The target is a DUF397 domain-containing protein from Nocardia, or possibly one domain of it. Its binding site consists mostly of loops, with some helix and strand.

Target sequence: MSEAQISGETSWFKSSFSRDAATCVEVRFTRTTVLIRDSKYFHNPANPPAAQPIITIPIESWTRFLDLVLGQDVSAPGLPAVRVHPDGGATLTAENGTALTYTPAEWVAYTSGVRVGEFAAA

The starting design is an 89-residue minibinder: HNHAEEAAQEAADRAFDKKLDKIINIFVNIYEILMAMLDNIGDKKSLLYRIIKRMAEIVAKILRRLFLFRRRPREAQEERQAQYQQQQQ

Folding the sequences together gives this model.
């Protein structure tokens, strides 16, 4: 009998360019999806853990989403919209309305990691 | 006692991963310095800009390999699997 391990799955991780573990873009790979969350959510103790906003992207669409993040492709149905703010922060908005807003520092750390392949799908 | 051998191997794997993370952080710092230098060069067509951009591209390729290596299956598991195959008699 073999124990099958699902290739490419991770725990939640952040960019190696992040200087602050408490304020960052966090990403997690599952077998079929990629999850995105905001580590700042728990800074407000009134935020219930079960209600944390999480954006879900099918694993087969992840590379196209990364190209969108880097400005190398255009938005497509099923991908979150990326709006970069004048200050350099960004808001991700999924089609179901789930939104995650990041500061300039968080967004720069994330995009720097994307640029060097840290968030590539296995 | 099999549990003691597994715990020792897991500790060695964690120690190696810490060394790998330190190496990654060194290249991350180098990359950040190179990108900051590029931000301070106004003429993006200059030879200096092109050289530093090429250096940053090389560091980025190194980082990609290090990130892939960090996600690899652990070598101790592969060595144990090979030993089990050899011990099947």
């Amino acid at each position: 009998m073999s124990e099958a391990q699902i290739s490419g799955e991770t725990s939640w991780f952040k960019s190696s360019f992040s200087r602050d573990a408490a304020t960052c873009v966090e990403v997690r790979f599952t077998r079929t999806t990629v999850l995105i969350r905001d580590s700042k959510y728990f800074h407000n103790p009134a935020n219930p853990p079960a209600a944390q906003p999480i954006i879900t992207i099918p694993i087969e669409s992840w590379t196209r989403f990364l190209d969108l993040v880097l400005g190398q492709d255009v938005s497509a149905p099923g991908l979150p919209a990326v709006r970069v703010h004048p200050d350099g922060g960004a808001t991700l908005t999924a089609e179901n309305g789930t939104a995650l807003t990041y500061t300039p520092a968080e967004w720069v750390a994330y995009t720097s990691g994307v640029r060097v392949g840290e968030f590539a799908a296995a | 006692h099999n549990h003691a051998e597994e715990a020792a191997q897991e500790a060695a794997d964690r120690a190696f991963d810490k060394k790998l993370d330190k190496i990654i952080n060194i290249f991350v710092n180098i990359y950040e310095i190179l990108m900051a230098m590029l931000d301070n060069i106004g003429d993006k067509k200059s030879l200096l800009y092109r050289i530093i951009k090429r250096m940053a591209e090389i560091v980025a390729k190194i980082l990609r390999r290090l990130f892939l290596f960090r996600r690899r299956p652990r070598e101790a598991q592969e060595e144990r699997q090979a030993q089990y195959q050899q011990q099947q008699q």

On the binder's first helix, Val28, Tyr31 and Glu32 pack against target Phe17. Val28 also meets target Ser16, Tyr31 meets target Val116, and Glu32 forms a salt bridge with target Arg19. On the second helix, Ala60, Arg64, Phe67, Arg70 and Arg71 line the target stretch from Val116 to Ala120.

All structures and binding effects here are computed, and none has been tested experimentally. Substitutions always refer to the binder.

## Step 1: Positions 32 and 67

With p.Glu32Asp and p.Phe67Tyr, the design greatly underperforms the start in silico. No reliable complex emerges. The shorter aspartate may struggle to reach target Arg19, or the added hydroxyl may fit poorly near target Val116.

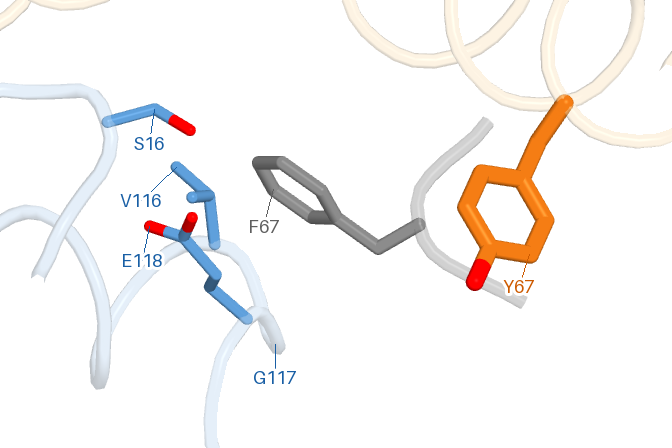
The p.Phe67Tyr substitution on the earlier pose, with the old side chain gray, the new one orange, and target Ser16, Val116 and Glu118 blue. Each close-up shows one of several predicted models, with close polar atoms joined by dashes; the text counts only contacts that most of the models share.

## Step 2: Positions 28, 60, 64 and 67

Combining p.Val28Pro, p.Ala60Met, p.Arg64Gln and p.Phe67His is predicted to weaken binding sharply. The binder's placement becomes uncertain. Proline could distort the first helix where valine meets target Ser16 and Phe17, though the other substitutions may contribute.

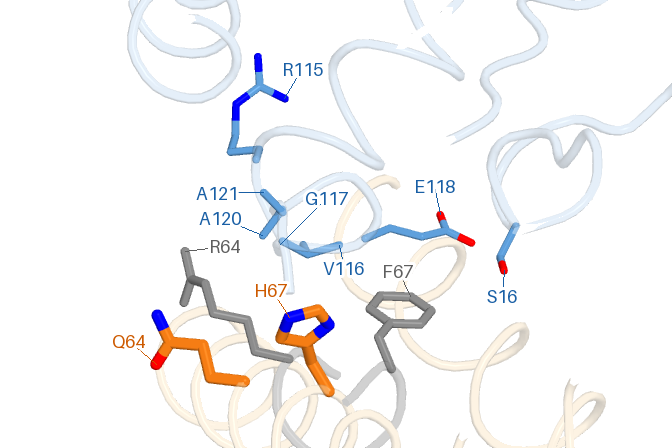
Substitutions p.Phe67His and p.Arg64Gln on the earlier pose, near target Ser16, Val116, Gly117 and Glu118.

## Step 3: Positions 32, 60, 64 and 71

The set p.Glu32Pro, p.Ala60Phe, p.Arg64Ile and p.Arg71Tyr underperforms by a wide margin in silico. Without a dependable pose, explanations are tentative: proline removes the charge facing target Arg19, and phenylalanine may crowd target Val116.

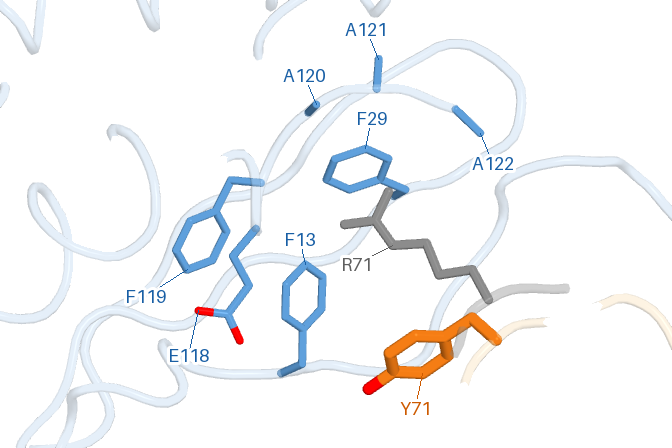
Substitution p.Arg71Tyr on the earlier pose, near target Phe13, Phe29, Glu118 and Ala120.

## Step 4: Positions 17, 29, 39 and 84

Together, p.Asp17Asn, p.Asn29Ile, p.Asp39Glu and p.Tyr84Arg are predicted to weaken binding greatly. No convincing complex forms, yet none of the original residues steadily touches the target, so contacts do not explain the loss.

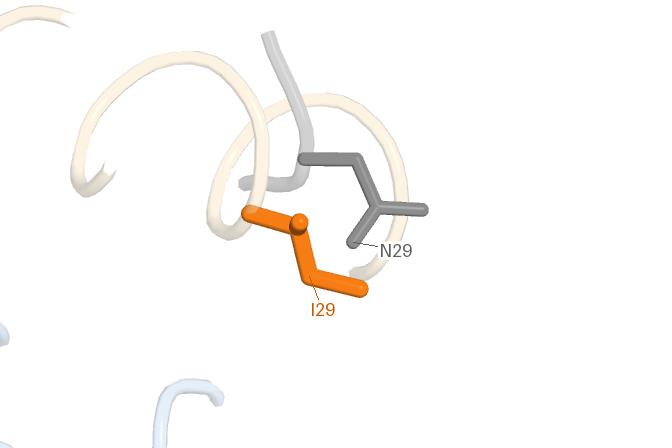
Substitution p.Asn29Ile on the earlier pose, with no target residue close enough to draw.

## Step 5: Positions 67 and 71

The pair p.Phe67Asn and p.Arg71Tyr underperforms the start in silico. Asn67 hydrogen-bonds to target Glu118 and the Lys14 backbone but lacks phenylalanine's packing on Ser16 and Val116. Tyr71 trades a hydrogen bond to target Ala120 for contacts including Ile6, Thr10 and Phe13.

As the pose shifts, binder Glu32 stops packing on target Phe17, and binder Arg70 loses its salt bridge to target Glu118. The new contacts apparently fail to offset the losses.

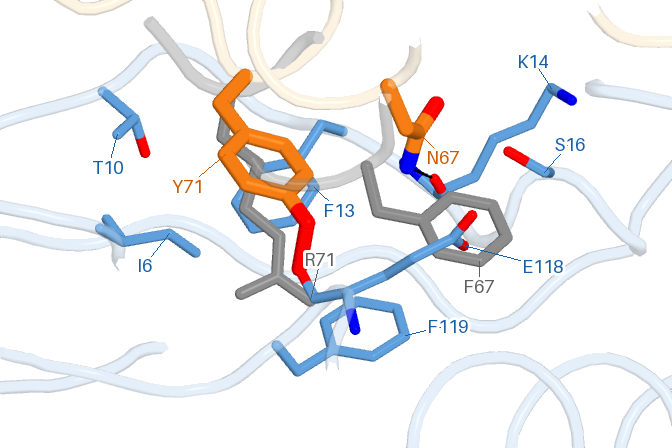
Substitutions p.Arg71Tyr and p.Phe67Asn in the new pose, with target Ile6, Thr10, Phe13, Lys14 and Glu118.

## Step 6: Positions 29 and 67

Introducing p.Asn29Asp and p.Phe67His is predicted to strengthen binding. Position 29, previously without a steady partner, now joins binder Glu32 in salt-bridging target Arg19. His67 leaves target Ser16 and Val116, packs on Phe13 and Glu118, and hydrogen-bonds to the Glu118 backbone.

In the shifted pose, binder Val28 reaches target Arg19, binder Arg64 bonds to the target Gly117 backbone, and binder Arg71 meets target Phe13, although the Arg70 salt bridge is lost. The extra charge pair and a ring able to hydrogen-bond may both help. Both substitutions carry forward into the best design so far.

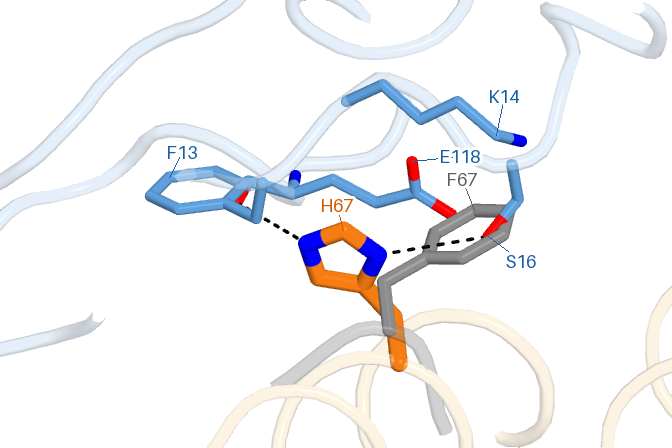
Substitution p.Phe67His in the new pose, with target Phe13, Lys14, Ser16 and Glu118.

## Step 7: Positions 31 and 32

With p.Tyr31Leu and p.Glu32Val, the variant heavily underperforms the best design so far in silico. It has no trustworthy pose, plausibly because it gives up both an aromatic ring against target Phe17 and Val116 and a salt bridge to Arg19.

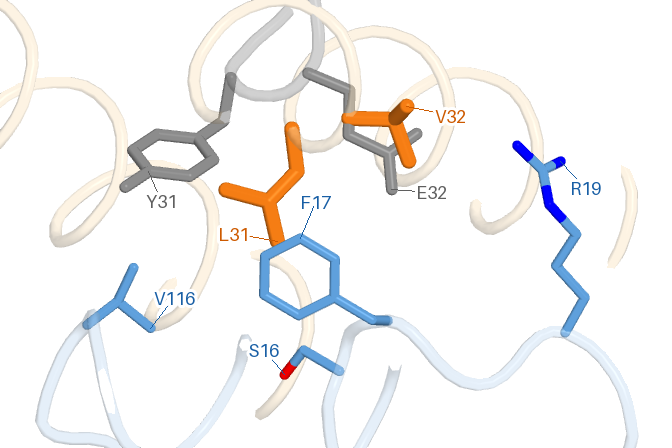
Substitutions p.Tyr31Leu and p.Glu32Val, with target Ser16, Phe17, Arg19 and Val116.

## Step 8: Positions 67 and 71

Making p.His67Met and p.Arg71His is predicted to weaken binding substantially. Met67 still packs on target Glu118 but loses the backbone hydrogen bond and the Phe13 contact. His71 keeps none of arginine's contacts with target Thr10, Phe13, Phe29 and Glu118, perhaps for lack of reach. The first helix also loses some packing as the binder shifts.

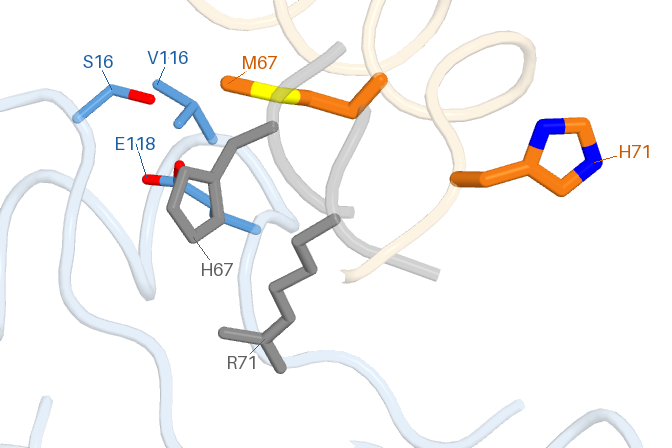
Substitutions p.His67Met and p.Arg71His in the new pose, with target Ser16, Val116 and Glu118.

## Step 9: Positions 28 and 63

The p.Val28Pro and p.Leu63Tyr variant underperforms severely in silico. Its binding mode is unresolved. Proline may disrupt the helix facing target Ser16, Phe17 and Arg19, while tyrosine adds bulk where leucine only grazes the target.

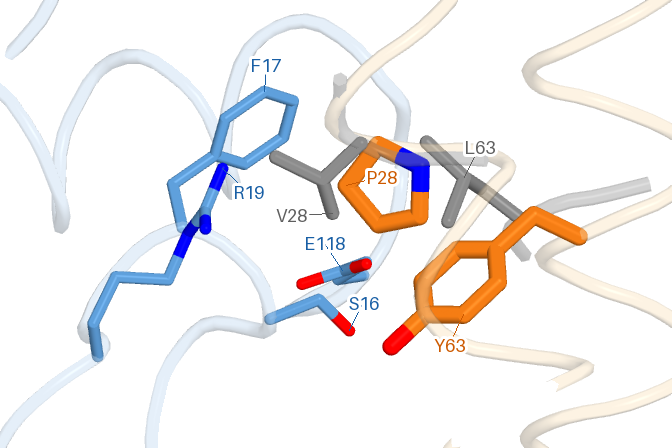
Substitutions p.Leu63Tyr and p.Val28Pro on the earlier pose, near target Ser16, Phe17, Arg19 and Glu118.

## Step 10: Positions 32 and 60

Pairing p.Glu32Ala with p.Ala60Val is predicted to weaken binding greatly. The binder adopts a different pose, in which Val60 touches target Phe17 as well as Val116. Ala32 retains neither the packing on target Phe17 nor the Arg19 salt bridge, a likely cost.

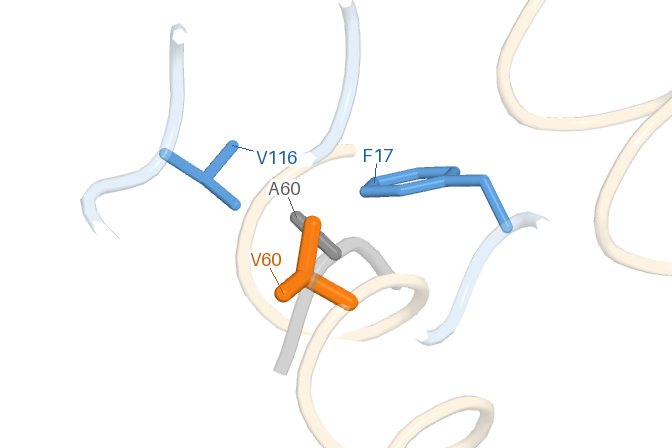
Substitution p.Ala60Val in the new pose, with target Phe17 and Val116.

## Step 11: Positions 28 and 64

A design carrying p.Val28Glu and p.Arg64Ser strongly underperforms in silico. It cannot be placed reliably. Glutamate may bury a charge against target Phe17, and serine may be too short to reach target Gly117.

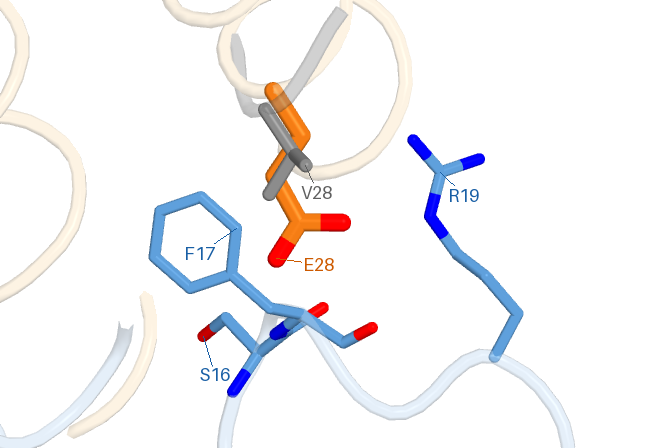
Substitution p.Val28Glu on the earlier pose, near target Ser16, Phe17 and Arg19.

## Step 12: Positions 29, 32, 64 and 73

Jointly, p.Asp29His, p.Glu32Gln, p.Arg64Gln and p.Pro73Ile are predicted to weaken binding sharply. Both salt bridges to target Arg19 disappear, although Gln32 still packs on target Phe17. Gln64 moves from target Gly117 to Arg115 and Val116, and Ile73 has no steady partner. The lost acids are a plausible cause, but their effect is not isolated.

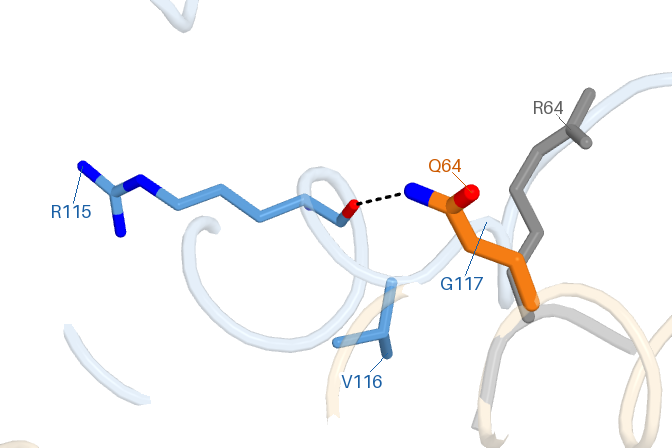
Substitution p.Arg64Gln in the new pose, with target Arg115, Val116 and Gly117.

## Step 13: Positions 51, 74, 76 and 86

With p.Ile51Arg, p.Arg74Lys, p.Ala76Glu and p.Gln86Ala, the variant outperforms the best design so far in silico. The pose shifts and Glu76 brushes target Met1, while the other three positions still lack steady contacts. This does little to explain the gain. All four substitutions carry forward.

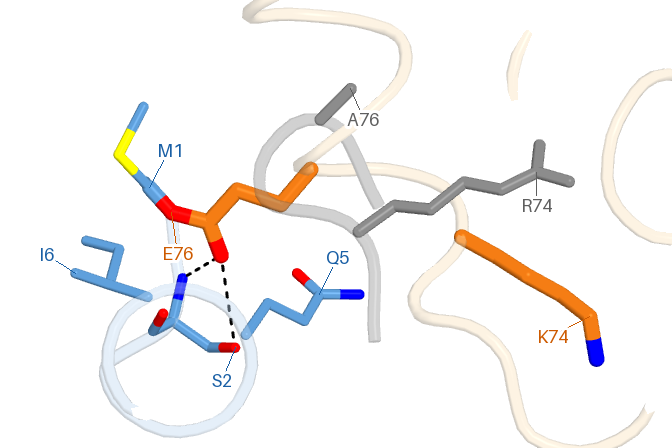
Substitutions p.Ala76Glu and p.Arg74Lys in the new pose, with target Met1, Ser2, Gln5 and Ile6.

## Step 14: Positions 25, 63, 73 and 74

Adding p.Asn25Pro, p.Leu63Arg, p.Pro73Ser and p.Lys74Gly is predicted to weaken binding severely. No clear pose results. Proline may kink the first helix, and arginine puts a charge where leucine now rests against target Phe17.

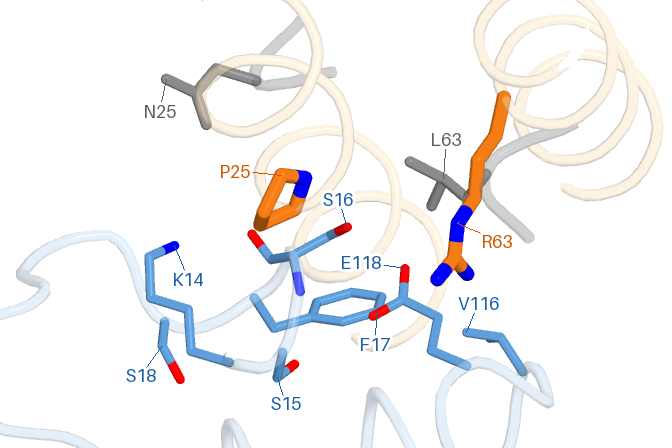
Substitutions p.Leu63Arg and p.Asn25Pro on the earlier pose, near target Ser16, Phe17, Val116 and Glu118.

## Step 15: Positions 32 and 80

The combination of p.Glu32Lys and p.Arg80Val underperforms by a large margin in silico. Lys32 still packs on target Phe17 but sets a positive charge beside target Arg19, probably turning attraction into repulsion. Position 80 makes no steady contact before or after.

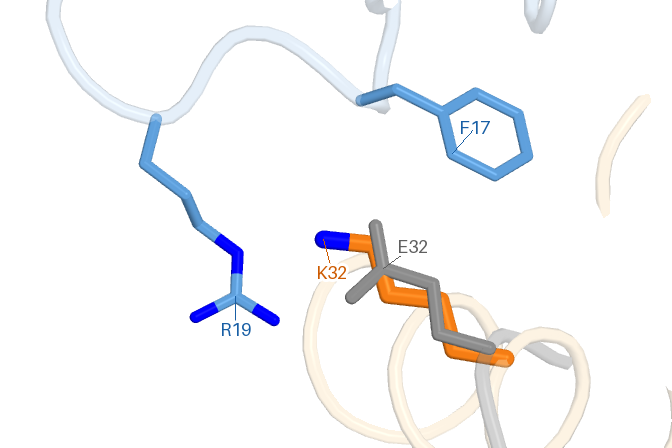
Substitution p.Glu32Lys, with target Phe17 and Arg19.

## Step 16: Positions 25, 64, 71 and 76

Applying p.Asn25Glu, p.Arg64Gln, p.Arg71Tyr and p.Glu76Tyr leaves predicted binding about the same. Gln64 preserves the contacts with target Gly117, and Tyr71 stays on target Phe13 without the bond to Glu118. Tyr76 gains packing on target Gly8, Glu9 and Thr10, while position 25 loses its glancing contacts. Gains and losses may cancel in the shifted pose, and these substitutions are not kept.

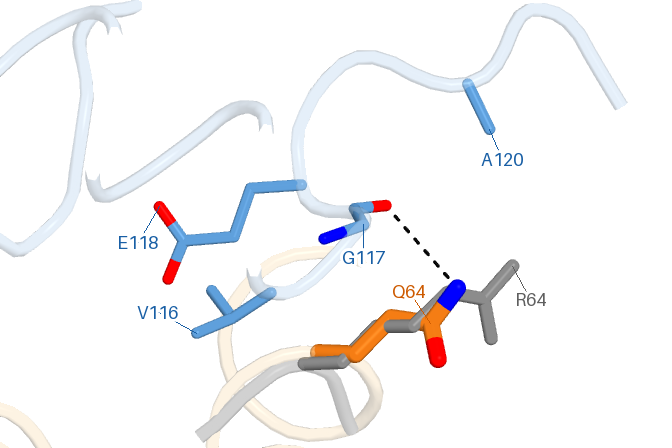
Substitution p.Arg64Gln, with target Val116, Gly117, Glu118 and Ala120.

## What the predictions favor

The best design overall comes from step 13: HNHAEEAAQEAADRAFDKKLDKIINIFVDIYEILMAMLDNIGDKKSLLYRRIKRMAEIVAKILRRLHLFRRRPKEEQEERQAQYQAQQQ

It carries p.Asn29Asp, p.Ile51Arg, p.Phe67His, p.Arg74Lys, p.Ala76Glu and p.Gln86Ala. It far outperforms the start in silico, with a confidently modeled interface.

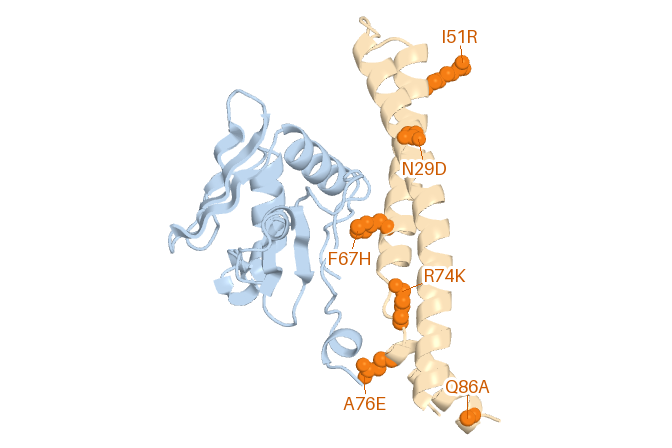
The final complex, with the target pale blue, the binder pale orange, and side chains that differ from the start as orange spheres.

The predictions favor acids at binder positions 29 and 32, facing target Arg19. Beside them, Val28, Tyr31, Ala60 and Leu63 provide a largely nonpolar surface for target Phe17 and Val116, with a ring at 31 and a small side chain at 60.

Binder positions 64, 67 and 71 appear to suit side chains that both pack and hydrogen-bond. Arg64 holds the target Gly117 backbone, while His67 and Arg71 engage target Phe13 and Glu118. Glutamine at 64 and tyrosine at 71 are tolerated in one combination.

Because every step changes several residues, these preferences remain inferences. The predictions argue against proline in the first helix, removing or reversing the negative charge near target Arg19, and adding charge or bulk at binder positions 28, 60 and 63.